Mutating a minibinder against a muconolactone isomerase domain-containing protein

The target is a muconolactone isomerase domain-containing protein from Bacteroidota.

Target sequence: MASYIAEIRLLNAGSDAFMQCIPRQRMMVNDMMAEGLITSYAVSADRKKMWCVVEADSVDEATRIIDQFPLSPFMEAEVKELLFHHMHGSLMGTISLN

Starting binder sequence: SPFPPYDKNKVKTKEDAEKFVDLEVKAFKEAVKEHGLEGAVIDFAAKGPMPPKITSRIIEKIKQ

The predicted pose of the binder on its target:
């Protein structure tokens, strides 16, 4: 089990077909996050890119997870294994250094 | 349901769930187009706040 980051270029965001996928995409991503399968999910401010960190046993499994997204026809993904993925907790975020 | 706050308690079977999701998708698309938000729909692809005017309109359309 390792963490993989998918860097995703979004295509045709705003088309009717893209819009059709959003409700199911939202539901799938929220379920995967609740299960710990997705640990990070972010979109760039210009809405052209997305980053998704997934937990998987291989790069091929991580790629298959991305390919299951309802939005996958509108995604061009590059998947890389991470050495680590550390997220700041709320308690750690409030601790003053020094 | 992909959209808060509509009531999932009215959905008892897999077939009902599929029909309810289809209705929500149609209502979502119509509400987005009515508010000119087509270019921002990726904003709704994960858990988080949804504009109240979109949510309210979806609820209206589902109740029809």

All structures and binding effects described here are computed predictions, not measurements.

1. Q: A40G and A45V change two alanines in helix 2 of the starting binder, which has no reliable placement on the target. What is the predicted consequence for binding? A: Decline. This design cannot be placed either, so contacts offer no explanation, although glycine and valine both generally suit a helix less well than alanine. Neither mutation is kept.

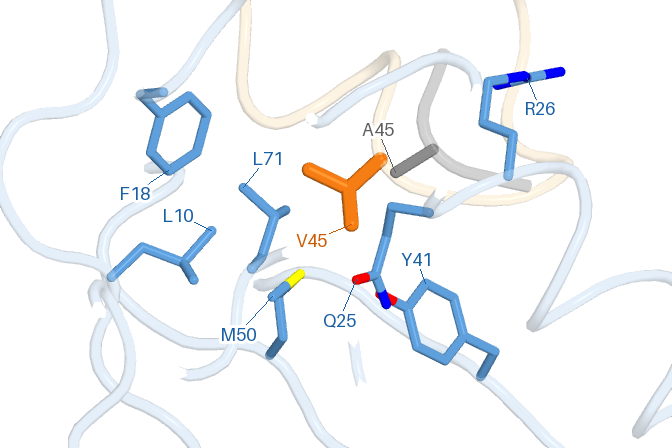
A45V is shown near target residues including L10, F18 and Y41, with the old side chain gray, the new one orange and the target blue. The close-ups each come from a single predicted structure, whose polar contacts are dashed; the text follows the consensus of the predictions, so the two can differ.

2. Q: H35Y replaces a helix 1 histidine in the same unplaced binder. Is this design predicted to outperform the parent sequence at binding? A: Yes, it outperforms in the model, and Y35 is carried forward. The binder now has a defined position, yet the tyrosine makes no consistent contact with the target. Its benefit may be indirect, perhaps through steadying the binder's fold.

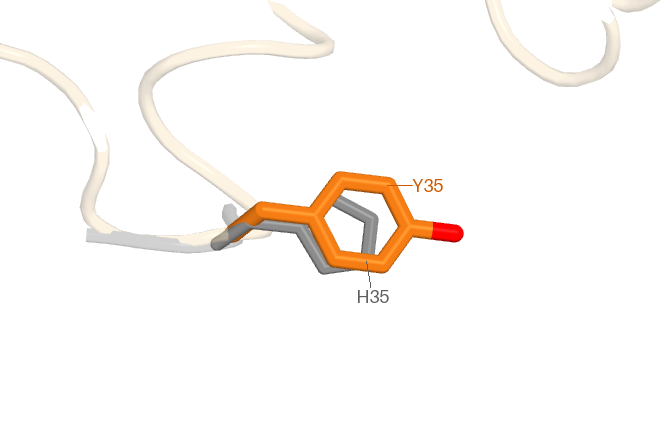
H35Y is shown with no target residue near enough to draw.

3. Q: K47P replaces a loop lysine that has a backbone hydrogen bond with target N30. Is it worth synthesizing if my goal is tighter binding? A: No, it is predicted to bind worse, and K47 stays. The design no longer docks convincingly. Proline restricts the backbone and lacks an amide hydrogen, which may not suit the loop as it sits in this parent sequence.

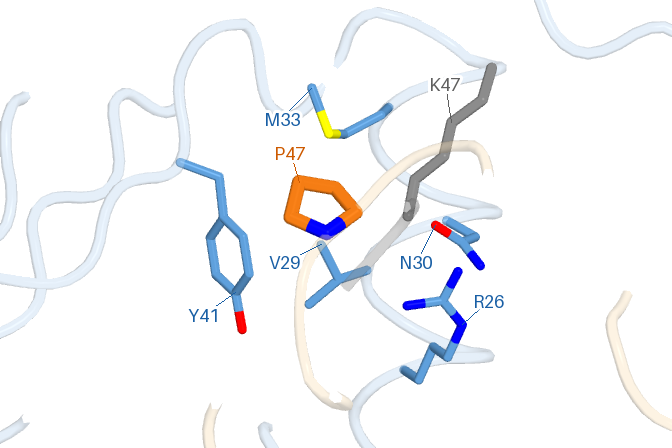
K47P is shown with target R26, V29, N30, M33 and Y41.

4. Q: M50E changes a binder loop methionine that rests against target R26. Which word describes the computed effect on binding? A: Decline, and a large one. Although glutamate could in principle pair with arginine, no dependable binding arrangement emerges. The loop may need methionine's flexible, nonpolar chain, and the binder keeps M50.

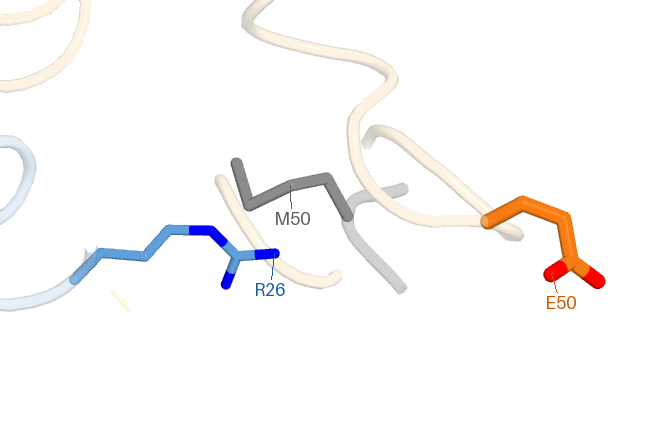
M50E is shown beside target R26.

5. Q: K33R alters a helix 1 lysine that forms a salt bridge with target D16 and touches target M19, while A40Y alters an alanine lying against target R47. Is the pair expected to bind better than the parent sequence? A: No, it underperforms in the prediction, and both mutations are dropped. The binder's placement becomes uncertain. Tyrosine may be too bulky for the site, but its effect cannot be separated from that of K33R.

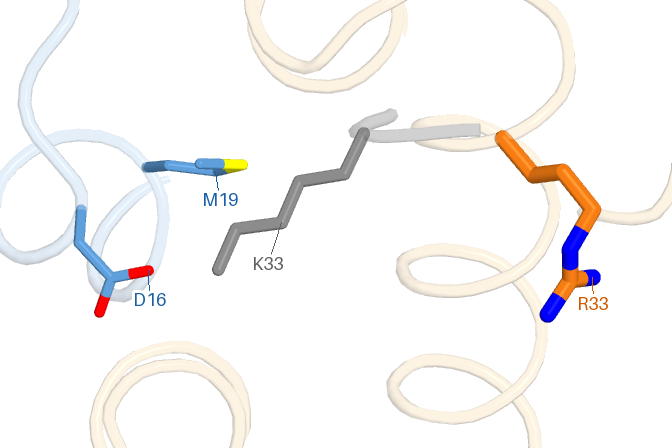
K33R is shown with target D16 and M19.

6. Q: E24Q changes a helix 1 glutamate with no lasting target contact, and A46M changes a loop alanine that touches target V29 and Y41 and has a backbone hydrogen bond with target R26. Is this design worth making for tighter binding? A: Yes, likely worth it, since predicted binding improves, and both mutations are kept. The binder shifts, and M46 nestles against target L10, V43 and M50, with a backbone hydrogen bond to target Y41. Binder Y35, L37 and E38 now meet target R47, G14 and A13 respectively, while binder F3 leaves target P23 and binder V25 leaves target Q20 and P23. Q24 still has no regular partner, so methionine filling a hydrophobic patch is a plausible cause, though it is not tested alone.

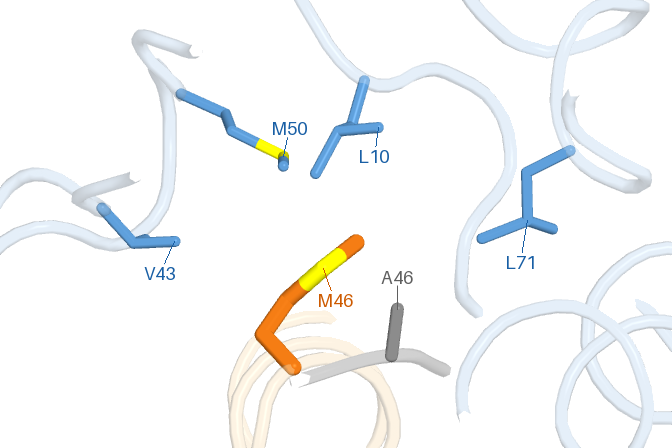
A46M is shown with target L10, V43, M50 and L71.

7. Q: K47R replaces the loop lysine, which now has a backbone hydrogen bond with target R26. What happens to modelled binding? A: Improvement, and the mutation joins the parent sequence. The arginine keeps the positive charge and only grazes target R26 and Y41, so the contacts do not explain the gain.

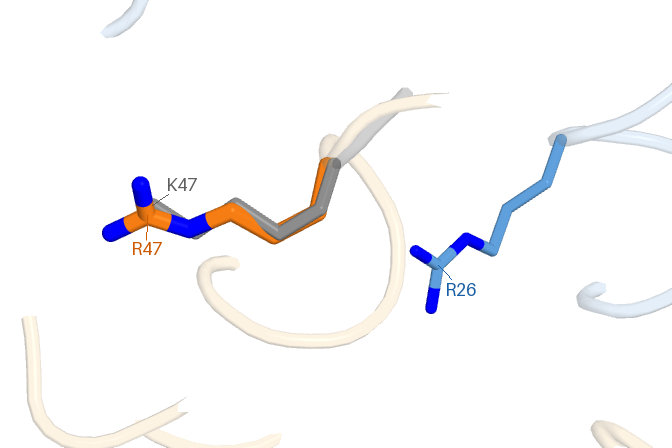
K47R is shown beside target R26.

8. Q: F44Y adds a hydroxyl to a helix 2 phenylalanine that leans on target I22 and has a backbone hydrogen bond with target R26. Does it beat the parent sequence in predicted binding? A: No, it underperforms by a wide margin, so F44 stays. Tyrosine preserves both contacts, leaving the drop unexplained. One possibility is that the hydroxyl is buried without a hydrogen-bonding partner.

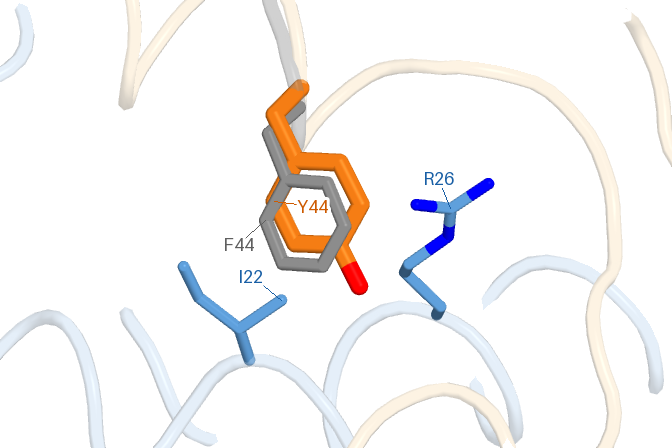
F44Y is shown with target I22 and R26.

9. Q: A45K replaces a helix 2 alanine that sits against target I22. Should I synthesize it to get tighter binding? A: No, it is expected to bind much worse, and A45 remains. The design cannot be positioned with any certainty. A long, charged side chain probably fits poorly in this close, hydrophobic spot. A need for small size would also agree with design 1, although A45V is not isolated there.

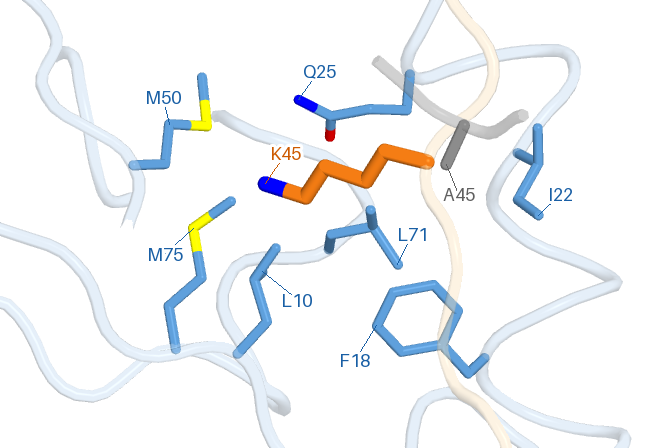
A45K is shown among target residues including L10, F18, I22 and Q25.

10. Q: V41I enlarges a helix 2 valine touching target A13, F18 and M19, and M50I replaces the binder methionine next to target R26. What verdict sums up the predicted binding change? A: Decline, a steep one, and neither mutation is retained. I41 adds target G14 to the valine's contacts, and I50 still meets target R26. Binder F44 and T55 gain contacts with that arginine, but hydrogen bonds from binder Y35 to target R47 and from binder G48 to target R26 disappear, as does the contact of binder L37 with target G14. Either isoleucine could be distorting the fit.

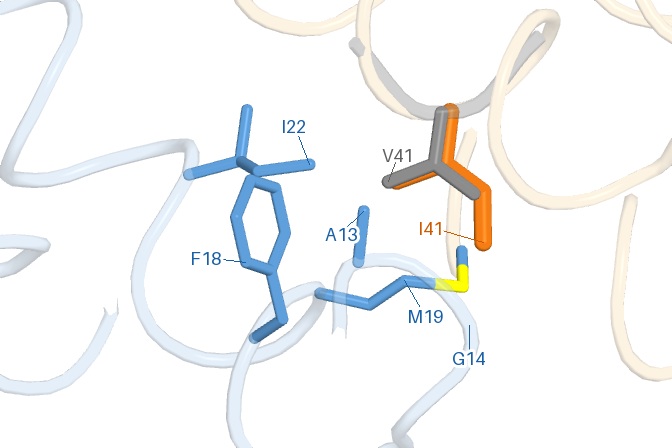
V41I is shown with target A13, G14, F18, M19 and I22.

11. Q: V41T changes only that valine, which lies against target A13, F18 and M19. Does the model have it outperforming the parent sequence at binding? A: No, it underperforms and is set aside. T41 touches target A13, G14 and F18 but no longer M19. Threonine is close to valine in size, so the likely cost is a polar hydroxyl on a nonpolar surface.

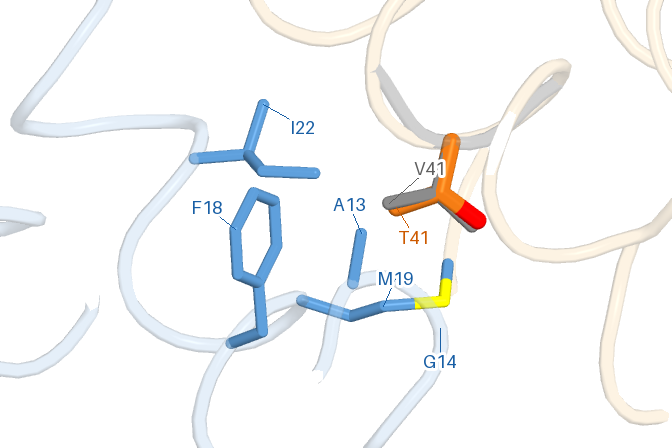
V41T is shown with target A13, G14, F18, M19 and I22.

12. Q: R47P replaces the binder's loop arginine, which just brushes target R26 and Y41. Is it worth synthesizing for a stronger interaction? A: Yes, likely so, as computed binding improves, and P47 is adopted. The proline ring settles against target V29, M33 and Y41. Binder F3 and Y6 reach target N98, and Y6 forms a backbone-to-backbone hydrogen bond with target L97, while binder M46 gives up target L10 and M50 and its hydrogen bond to target Y41. The same proline lowers predicted binding in design 3, so context matters: the neighbouring M46 and the shifted binder may now let the ring reach this hydrophobic patch.

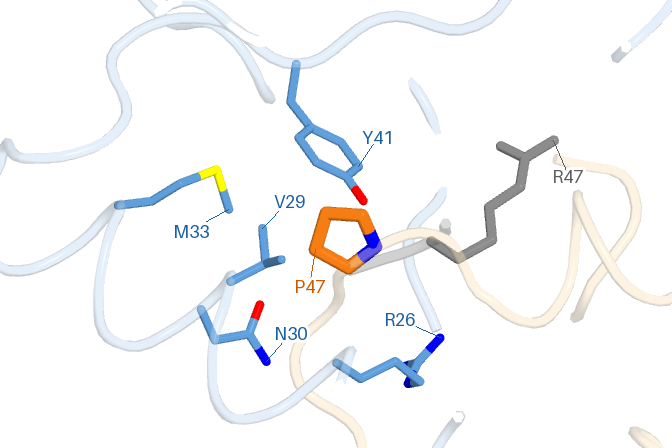
R47P is shown with target R26, V29, N30, M33 and Y41.

13. Q: F3L changes a loop phenylalanine in contact with target N98. What is the expected effect on binding? A: None, or close to it, and the parent sequence keeps F3. L3 has no persistent target contact, and binder Y6 trades its packing against target N98 for a backbone hydrogen bond. The phenylalanine contact therefore seems to contribute little.

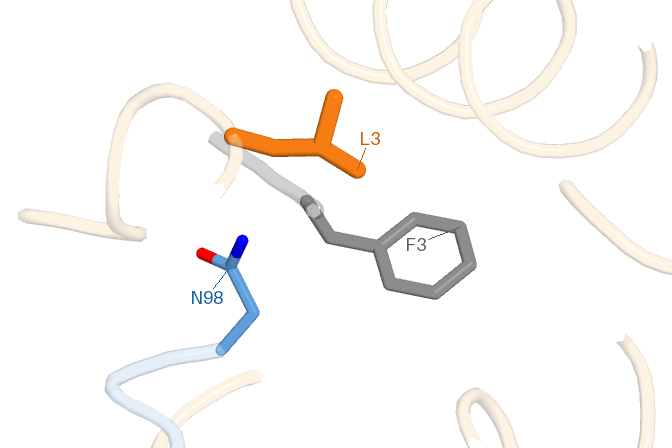
F3L is shown beside target N98.

14. Q: I59W replaces a helix 3 isoleucine lying across target M19 and P23. Is it predicted to bind more tightly than the parent sequence? A: No, it falls far short, and I59 stays. Tryptophan touches target M19 but loses P23, and binder Y6 stops resting on target N98. The large ring probably cannot sit as snugly against this target helix.

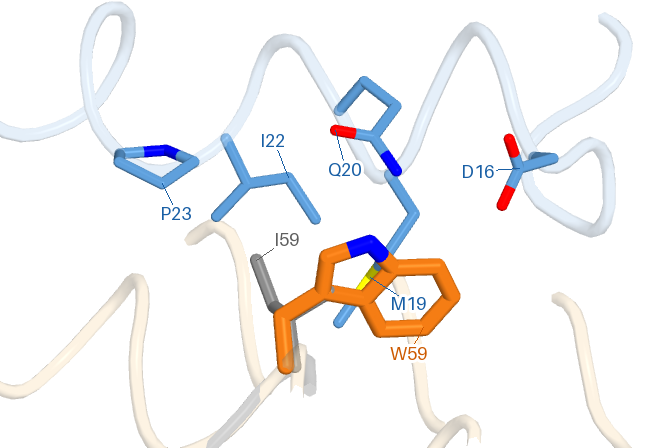
I59W is shown with target D16, M19, Q20, I22 and P23.

15. Q: P4R changes a loop proline that skims target N98, and P52D changes a helix 3 proline set against target M27. Would this design be worth making for higher affinity? A: No, its predicted binding is far weaker, and both prolines stay. No trustworthy complex emerges. Two rigid residues become charged ones, and aspartate may be a poor partner for target M27, but the loss cannot be assigned to either mutation.

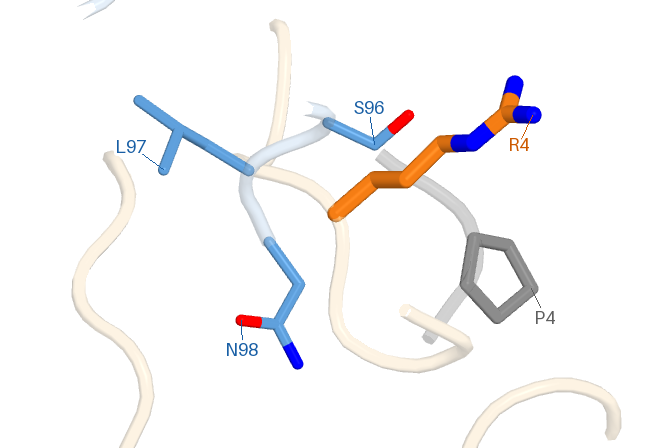
P4R is shown with target S96, L97 and N98.

16. Q: E38A shortens a helix 2 glutamate that touches target A13. What is the modelled binding consequence? A: Decline, and a sharp one, so E38 is retained. Alanine still touches target A13, while binder Y6 loses its packing against target N98. That loss also occurs without harm in design 13, so the contacts do not account for the result. The glutamate's charge may matter in a less direct way.

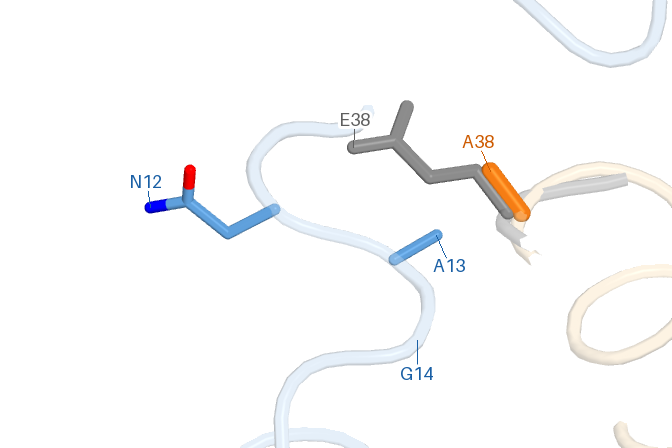
E38A is shown with target N12, A13 and G14.

17. Q: V41A trims the valine touching target A13, F18 and M19, and D43L replaces a helix 2 aspartate that forms a salt bridge with target R47. Does the pair outperform the parent sequence in computed binding? A: Yes, it outperforms, and both mutations are kept. A41 touches target A13 and F18, and L43 lies against target R47, which binder I42 no longer meets. Binder F28, A45 and M46 gain contacts with target M19, F18 and M50 respectively. Alanine may let the helix sit closer, and leucine packing may compensate for the salt bridge, but neither is tested alone.

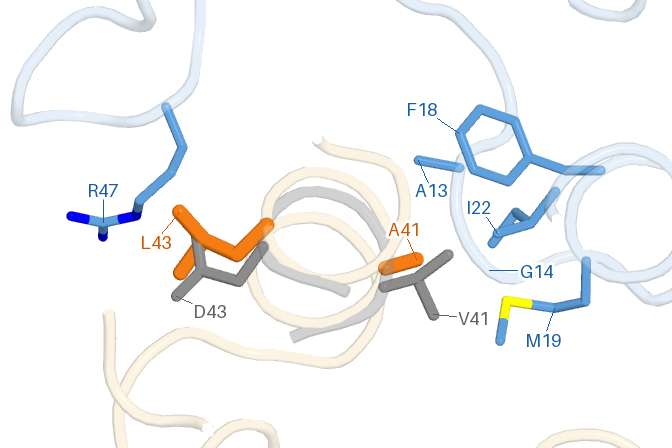
V41A and D43L are shown with target A13, G14, F18, M19, I22 and R47.

Design 17 is the best overall, carrying E24Q, H35Y, V41A, D43L, A46M and K47P relative to the start. It is predicted to bind far better than the starting binder, with a confidently modelled interface.

Final binder sequence: SPFPPYDKNKVKTKEDAEKFVDLQVKAFKEAVKEYGLEGAAILFAMPGPMPPKITSRIIEKIKQ

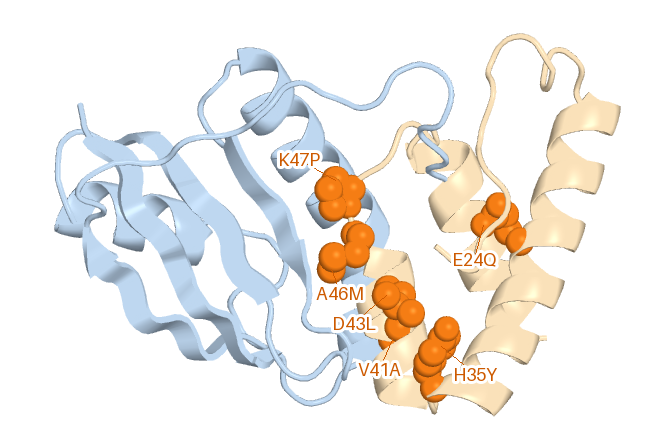
The whole final complex is shown with the target pale blue, the binder pale orange and the side chains that differ from the start as orange spheres.

The predictions favor a largely hydrophobic interface built on binder helix 2 and the loop after it. Small, nonpolar residues at binder positions 41 and 45 suit the surface formed by target A13, F18 and I22, alongside phenylalanine at 44 against target I22 and leucine at 43 against target R47. In the loop, they favor methionine at 46 against target Y41, V43 and M50, proline at 47 against target V29, M33 and Y41 once the surrounding sequence supports it, and methionine at 50. The evidence for binder A41, L43 and M46 comes only from paired mutations. Around this core, the predictions favor binder Y35, E38 and I59, the last lying on target M19, I22 and P23. Backbone hydrogen bonds to target R26, N30, L97 and N98 and a salt bridge from binder K63 to target D16 add polar contacts.

The predictions disfavor lysine at binder position 45, glutamate at 50, hydroxyl groups at 41 or 44, tryptophan at 59 and alanine at 38. They also count against the pairs A40G with A45V, K33R with A40Y, V41I with M50I, and P4R with P52D. As position 47 shows, a residue disfavored in one parent sequence can deserve another try after the binder shifts.